# Editing a minibinder against an RGS domain-containing protein

The target was an RGS domain-containing protein from Rhabditida.

Target sequence: MSFPVFHSFSRIAGERRRRSAELTIPSGSSQGSSPSPTCHHRLSPNEWTFAFDSMIRSEDGRLAFTDFLKSEYSDENIMFWWAVQQLRSSNANEDEFACQVRQMYDLYIAADSPHAINIDHDTRTEIIDRVEGAASAEPFPEDIYDRAQTHVYRLMEKDCFSRFVHTATYKELAKKLHLPQSFRFNGRTSPL

Starting minibinder: DDDFLNSVFDRLINEELSIEELEKLLEELKKYKKENESSLNPSEKQFIESMMRYIKYQIKKMQ

Structure prediction before any mutation:
């Protein structure tokens, strides 16, 4: 059980939920088979973010990427990212939302958290003030973790994904999900 | 919920789309983003933007 108990396990293990990246897999044929380990796995900047985003929105993609991130001691980032996705999409009433916010705080943000995410000081301080400060009795804003989620998303996209795309696991995943692979770069620098 | 966005994504992955179909999807994404700007969280905005950039690139490649 590598995910937070509140959300990820029951949603992953058995839920028949619509997931954008897995919904329709074309029957039968593999396009752009995994070639030998040449430089042909370089995606254009315009395709890079789409491939990453598509991969992490897929259940199979999240499971595979999480296993990879465990090997790099950074799986807390994808665990947190997914927890925020669940938090923002839930039908939670105010009390359930607050409970989830506090559980995520203890796991990922608090000073003694077992799965502390790497976020900037200002973002961390803002969350600490909100959860532990004078306004902590007020309803939490729905966007409380949005800045932190964006930060870990970018960290994973720019750092860990660049290594993951070279693994056999990613090559198999990309074929299954019809993700872009083996494209030439149209430029070396992504504007964003 | 996100049924529209998932529908666009599924078409981009699973269909061979013409320039005209890609342009229509691009316009639908722009409209959706504008109409929902106050309710979209940053993750949803990122998803929309990644698809829009991908569509623009595909159109450019086909011309």
């Amino acid at each position: 059980m590598s995910f937070p108990v509140f959300h990820s396990f029951s949603r992953i293990a058995g839920e028949r939920r619509r997931r954008s990246a897995e919904l329709t897999i074309p029957s039968g044929s593999s396009q752009g088979s995994s070639p030998s380990p040449t430089c042909h796995h370089r995606l254009s900047p315009n395709e890079w973010t789409f491939a990453f985003d598509s991969m992490i929105r897929s259940e199979d993609g999240r499971l595979a990427f999480t296993d990879f991130l465990k090997s790099e001691y950074s799986d807390e980032n994808i665990m947190f990212w997914w927890a925020v996705q669940q938090l923002r999409s839930s039908n939670a009433n105010e009390d359930e939302f607050a409970c989830q916010v506090r559980q995520m705080y203890d796991l990922y943000i608090a000073a003694d958290s077992p799965h502390a995410i790497n976020i900037d000081h200002d973002t961390r301080t803002e969350i600490i003030d909100r959860v532990e400060g004078a306004a902590s009795a007020e309803p939490f804003p729905e966007d409380i973790y949005d800045r932190a989620q964006t930060h870990v998303y970018r960290l994973m996209e720019k750092d860990c994904f660049s290594r993951f795309v070279h693994t056999a696991t990613y090559k198999e995943l990309a074929k299954k999900l019809h993700l872009p692979q083996s494209f030439r770069f149209n430029g070396r620098t992504s504007p964003l | 919920d996100d049924d529209f966005l998932n529908s666009v994504f599924d078409r981009l992955i699973n269909e061979e789309l013409s320039i005209e179909e890609l342009e229509k999807l691009l316009e639908e994404l722009k409209k959706y983003k504008k109409e929902n700007e106050s309710s979209l969280n940053p993750s949803e905005k990122q998803f929309i933007e990644s698809m829009m950039r991908y569509i623009k690139y595909q159109i450019k490649k086909m011309q």

All structures and outcomes here are computed predictions, and none was measured in an assay.

## R53M

R53M was computed to be roughly neutral, so the starting design remained the parent. Arg53, on the binder's third helix, only grazed target Asn46. Methionine packed against that residue and made a hydrogen bond involving the backbone, but the closer contact brought no predicted benefit.

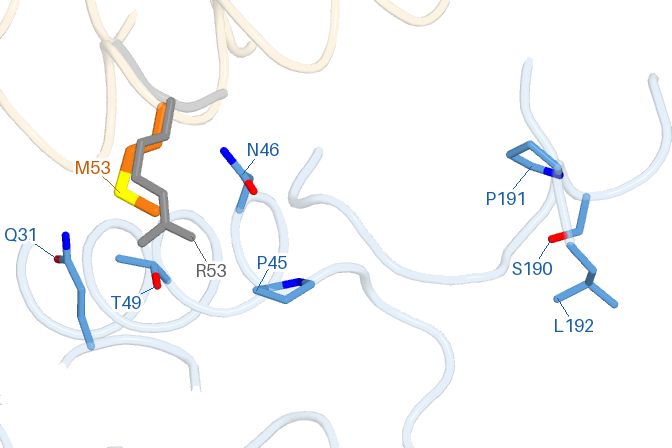
R53M near target Pro45, Asn46 and Thr49, with the old side chain in gray, the new one in orange and target residues in blue. Throughout, dashed lines are the polar contacts of just the one model drawn; the discussion ignores those that don't recur across predictions.

## S43R

S43R was computed to be strongly unfavorable and was dropped. Ser43, early in the binder's third helix, hydrogen-bonded to target Arg57 and Gln85, with a further backbone bond to Arg57. With arginine there, no reliable pose emerged. A long, positive side chain probably could not fit where serine had, especially beside another arginine.

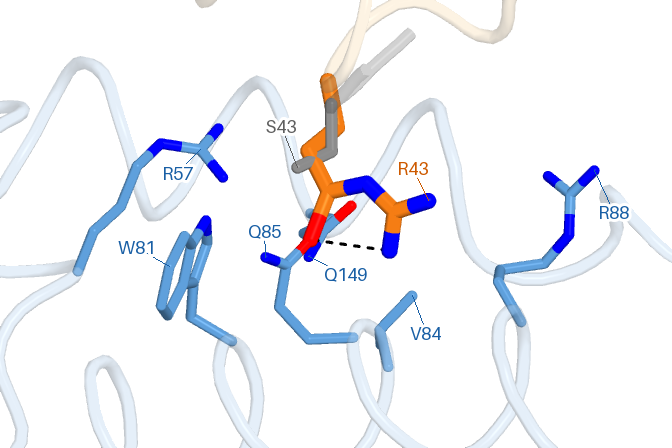
S43R with target Arg57, Trp81, Gln85 and Arg88.

## I13L

The computed effect of I13L was favorable, and this design became the parent. In the binder's first helix, Ile13 had packed against target Phe50 and His178, while leucine kept only the Phe50 contact. The pose shifted, and binder Arg53 gained a hydrogen bond to target Asn46. Leucine branches farther from the backbone than isoleucine, which may have let the helix settle better against the aromatic ring.

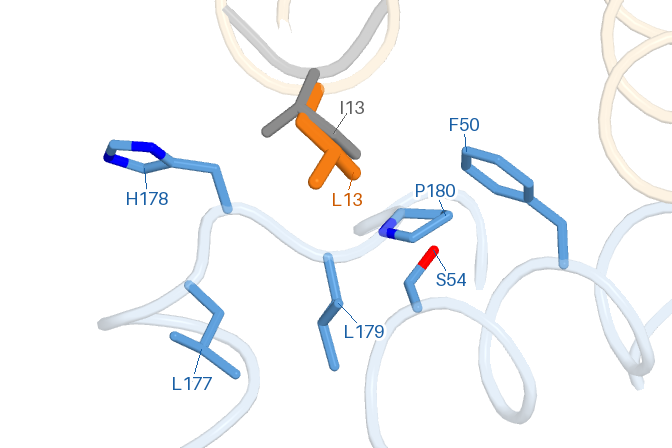
I13L with target Phe50, Ser54, His178 and Leu179.

## L13T

L13T was computed to be unfavorable, so leucine stayed. Threonine still touched target Phe50, but the binder moved, and its Tyr54 lost a contact that the parent made with target Pro180. Threonine is smaller, more polar and, like isoleucine, branched next to the backbone, so it plausibly made a poorer partner for this nonpolar patch.

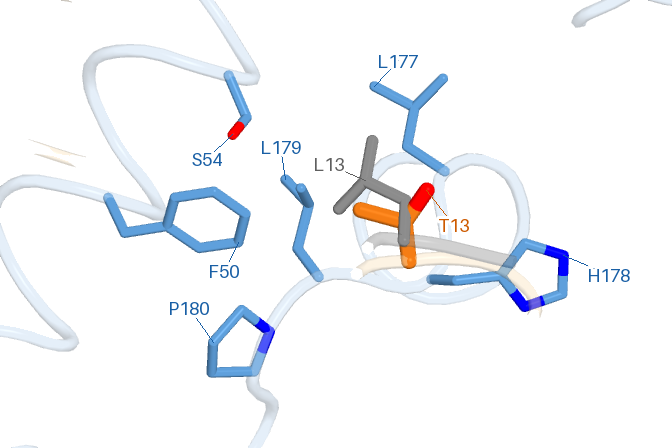
L13T with target Phe50, His178, Leu179 and Pro180.

## N41D

For N41D, the computed outcome was strongly unfavorable, and the parent was kept. Asn41 sat in the loop before the binder's third helix and only brushed target Arg88 and Asp146. The aspartate design had no dependable placement on the target. Repulsion from Asp146 could have contributed, but such faint contacts did not explain so large a loss.

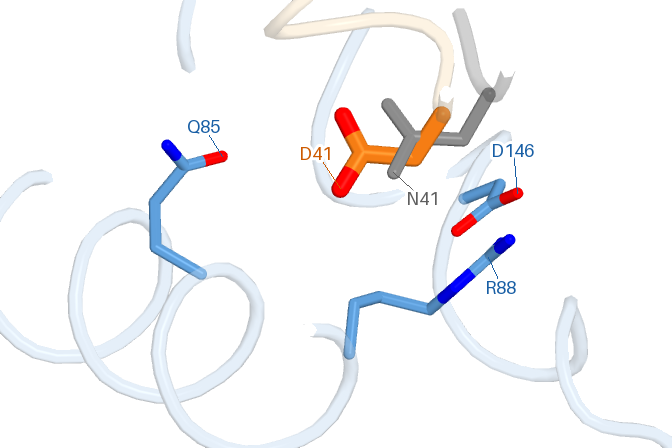
N41D with target Gln85, Arg88 and Asp146.

## Y54K

Y54K was computed to be highly unfavorable and was not carried forward. Tyr54, in the binder's third helix, lay against target Glu47, Phe50 and Pro180. Lysine might in principle have paired with the glutamate, yet no convincing complex was predicted. The broad tyrosine ring likely supplied packing that a thin, flexible chain could not replace.

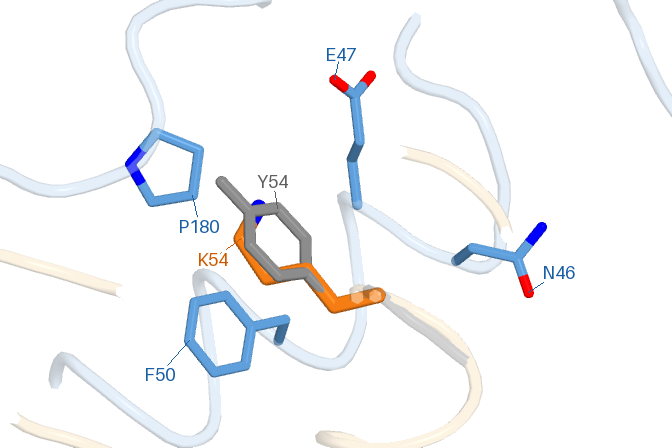
Y54K laid onto the parent's pose, with target Asn46, Glu47, Phe50 and Pro180.

## R53K

R53K made little computed difference, and the parent stood. Binder Arg53 hydrogen-bonded to target Asn46, whereas lysine simply packed against it in a shifted pose. Together with the methionine result, this suggested that neither the hydrogen bond nor the positive charge mattered much here.

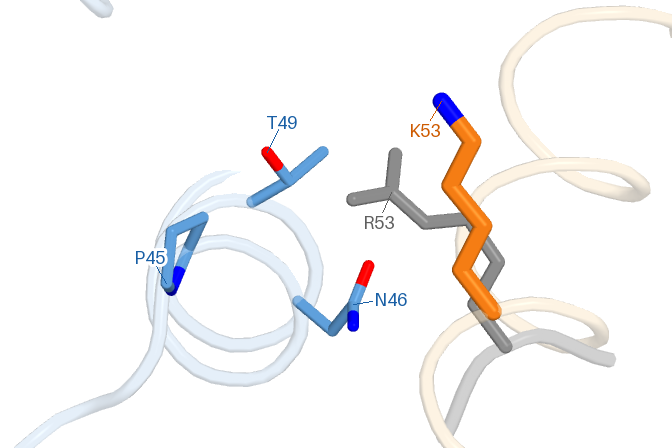
R53K with target Pro45, Asn46 and Thr49.

## M51Y

M51Y was computed to be very unfavorable, so methionine was retained. Met51, in the binder's third helix, rested on target Phe50, as did binder Phe9, Leu12, Leu13 and Tyr54. The tyrosine design could not be placed with confidence. In such crowded surroundings, a rigid ring probably lacked the room that a bendable methionine could find.

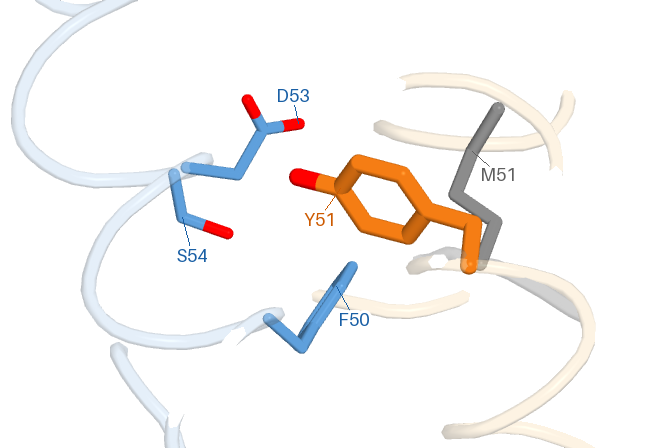
M51Y laid onto the parent's pose, with target Phe50, Asp53 and Ser54.

## N41G

Like the earlier edit at this loop position, N41G was computed to be strongly unfavorable and was discarded. Glycine still grazed target Arg88 but no longer reached Asp146. The pose changed, costing binder Arg53 its hydrogen bond to target Asn46 and binder Tyr54 its contact with target Pro180.

Glycine carries no charge, so repulsion could not account for both results. Asparagine may instead have helped shape the loop and position the start of the third helix.

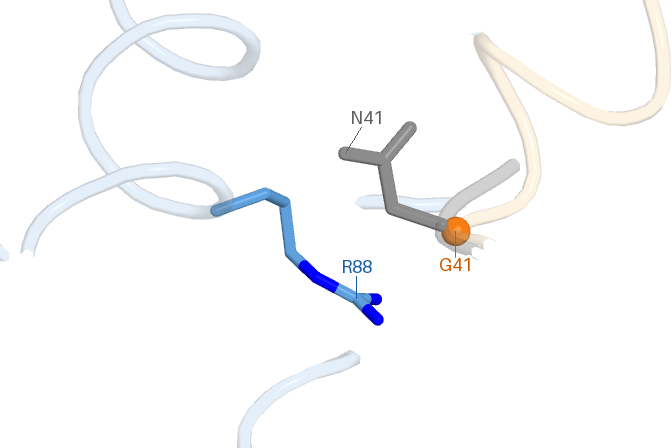
N41G near target Arg88, with the old binder laid onto the new pose.

## F9Y and F47L

Together, F9Y and F47L were computed to be unfavorable, and neither was kept. In the binder's first helix, Phe9 had packed against target Phe50 and Ser54, while tyrosine touched only Phe50. In the third helix, leucine preserved the contact of Phe47 with target Arg57. The lost Ser54 contact was a possible cause, but the two edits were not tested separately.

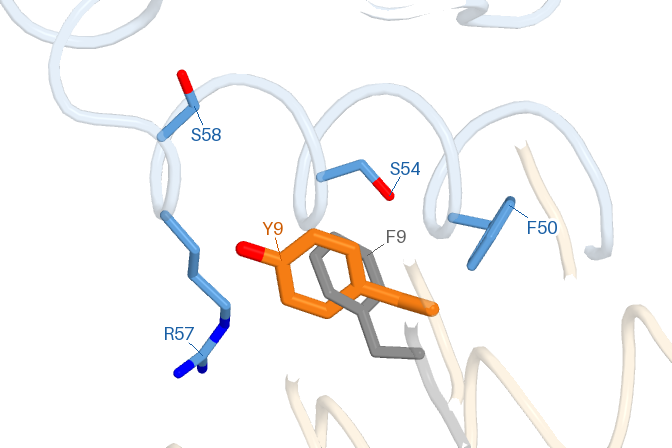
F9Y with target Phe50, Ser54, Arg57 and Ser58.

## F47Q and R53N

F47Q combined with R53N was computed to be favorable, making this design the new parent. Binder Gln47 packed against target Arg57, as phenylalanine had. Binder Asn53 packed against target Asn46 in place of arginine's hydrogen bond. The pose shifted, and binder Ser50 lost a hydrogen bond to target Asp53.

The contacts offered no clear explanation for the gain. Glutamine may have suited the charged surface around target Arg57, but neither edit could be credited alone.

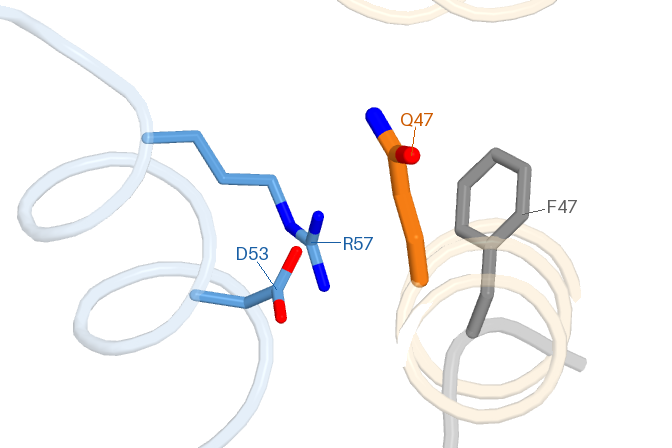
F47Q with target Asp53 and Arg57.

## N14Q

The computed outcome barely moved with N14Q, and asparagine stayed. Asn14, in the binder's first helix, hydrogen-bonded to target His178. Glutamine, one carbon longer, made only glancing contact with the histidine as the pose adjusted. That hydrogen bond therefore appeared dispensable.

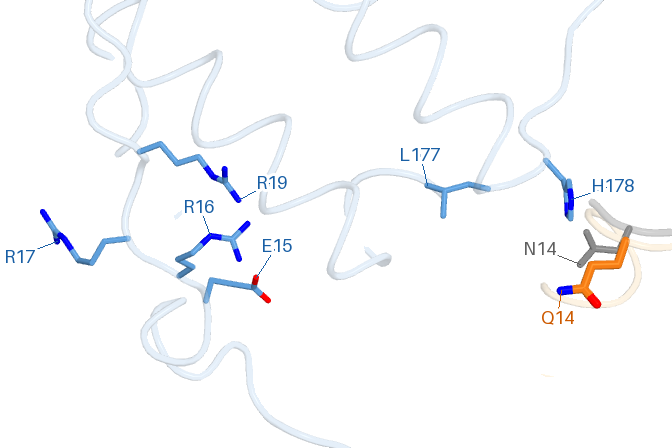
N14Q with target Arg16, Arg17, Leu177 and His178.

## E15N

E15N was computed to be about neutral and left the parent unchanged. The position lay in the loop after the binder's first helix, where neither glutamate nor asparagine made a consistent target contact. Removing the negative charge presumably changed little because the side chain was not part of the interface.

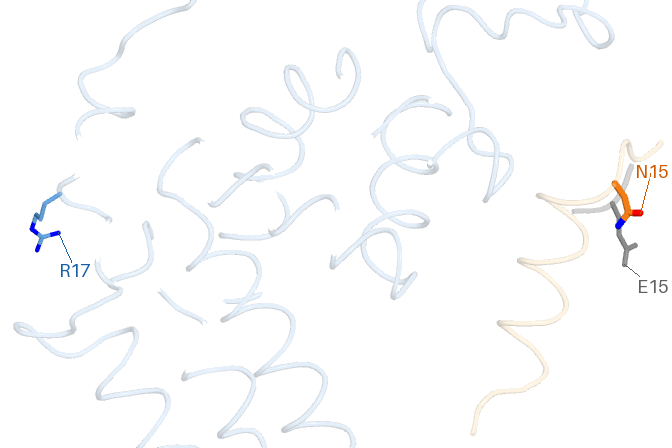
E15N near target Arg17.

## Y54M

Y54M was rejected, with a computed effect that was strongly unfavorable. In this parent, binder Tyr54 packed against target Glu47 and Phe50, and with methionine no trustworthy pose was found. Since an uncharged, nonpolar chain fared as poorly as lysine, the site seemed to need something particular to tyrosine, most likely its flat aromatic surface.

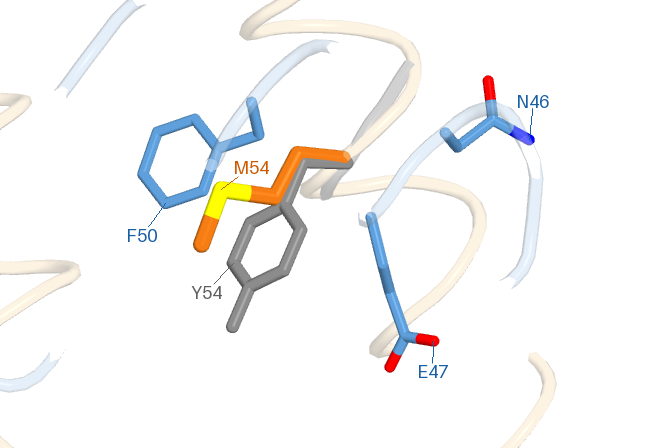
Y54M laid onto the parent's pose, with target Asn46, Glu47 and Phe50.

## L12K and N14V

The pair L12K and N14V was computed to be highly unfavorable, so the parent was retained. Binder Leu12 had packed against target Phe50, and binder Asn14 had hydrogen-bonded to target His178. The new design gave no reliable complex. Because N14Q had lost that hydrogen bond at little cost, the charge introduced beside Phe50 was the likelier cause, although valine's share remained unknown.

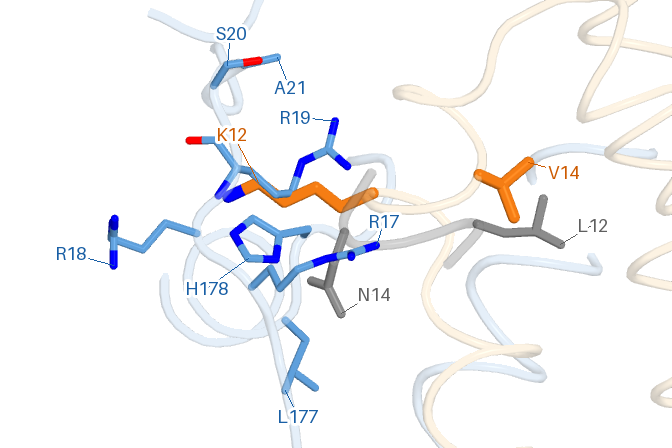
N14V, made together with L12K and laid onto the parent's pose, with target Arg17, Arg18, Leu177 and His178.

## L12E

On its own, L12E was computed to be strongly unfavorable, and leucine was kept. Replacing this first-helix contact with target Phe50 left the binder without a well-defined pose. Both designs with a charge at binder position 12 had now fared badly, consistent with a need for nonpolar packing against the ring.

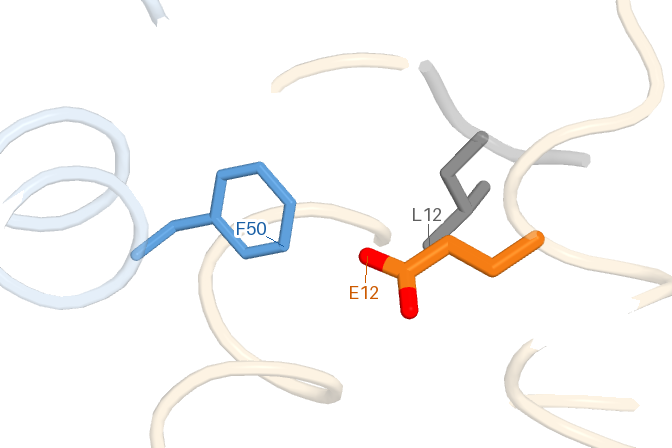
L12E beside target Phe50.

## F9R

F9R was computed to be strongly favorable and was carried forward. Binder Arg9 packed against target Phe50 and Ser54, the same partners as phenylalanine. The pose shifted, and binder Gln47 gained a contact with target Asp53.

Arginine can lay its carbon chain or flat, charged tip against an aromatic ring, which may have suited this spot. It also kept the Ser54 contact that the tyrosine design had lacked. Still, the small change in contacts did not fully explain the size of the gain.

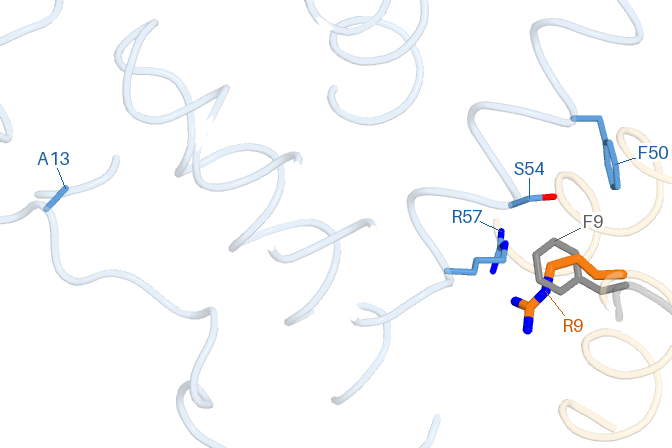
F9R with target Phe50, Ser54 and Arg57.

## The resulting design

The best design overall carried F9R, I13L, F47Q and R53N. It was computed to be far more favorable than the starting design, and its interface was predicted with confidence.

Final minibinder: DDDFLNSVRDRLLNEELSIEELEKLLEELKKYKKENESSLNPSEKQQIESMMNYIKYQIKKMQ

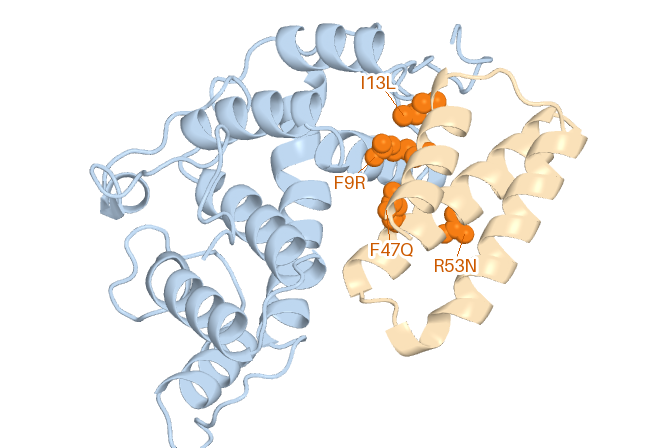
The whole final complex, with the target in pale blue, the binder in pale orange and the side chains that differ from the start as orange spheres.

## What this target wants from a binder

Above all, the predictions favored close packing around target Phe50, supplied by binder Arg9, Leu12, Leu13, Met51 and Tyr54. They favored a nonpolar side chain at 12, a flexible one at 51 and the tyrosine ring at 54. Leucine was preferred to isoleucine or threonine at 13, and in the final model it also reached target Ser54, His178 and Leu179. Arginine was much preferred to phenylalanine at 9.

Around the start of the third helix, the predictions favored keeping binder Asn41 in the loop and the small, hydrogen-bonding Ser43 against target Arg57 and Gln85. Polar Gln47 and Asn53 were favored as a pair, while binder positions 14, 15 and 53 tolerated the single edits tried.

Other modelled contacts were never tested by an edit. Binder Pro42 met target Asp146, binder Gln46 engaged target Tyr153 and Arg154, and binder Ser50 touched target Asp53. Binder Tyr57 packed against target Ser44, Asn46 and Glu47, and binder Lys61 formed a salt bridge with that glutamate.

The predictions argued against a charge at binder position 12, aspartate or glycine at 41, arginine at 43, a bulky ring at 51, and a flexible chain in place of Tyr54.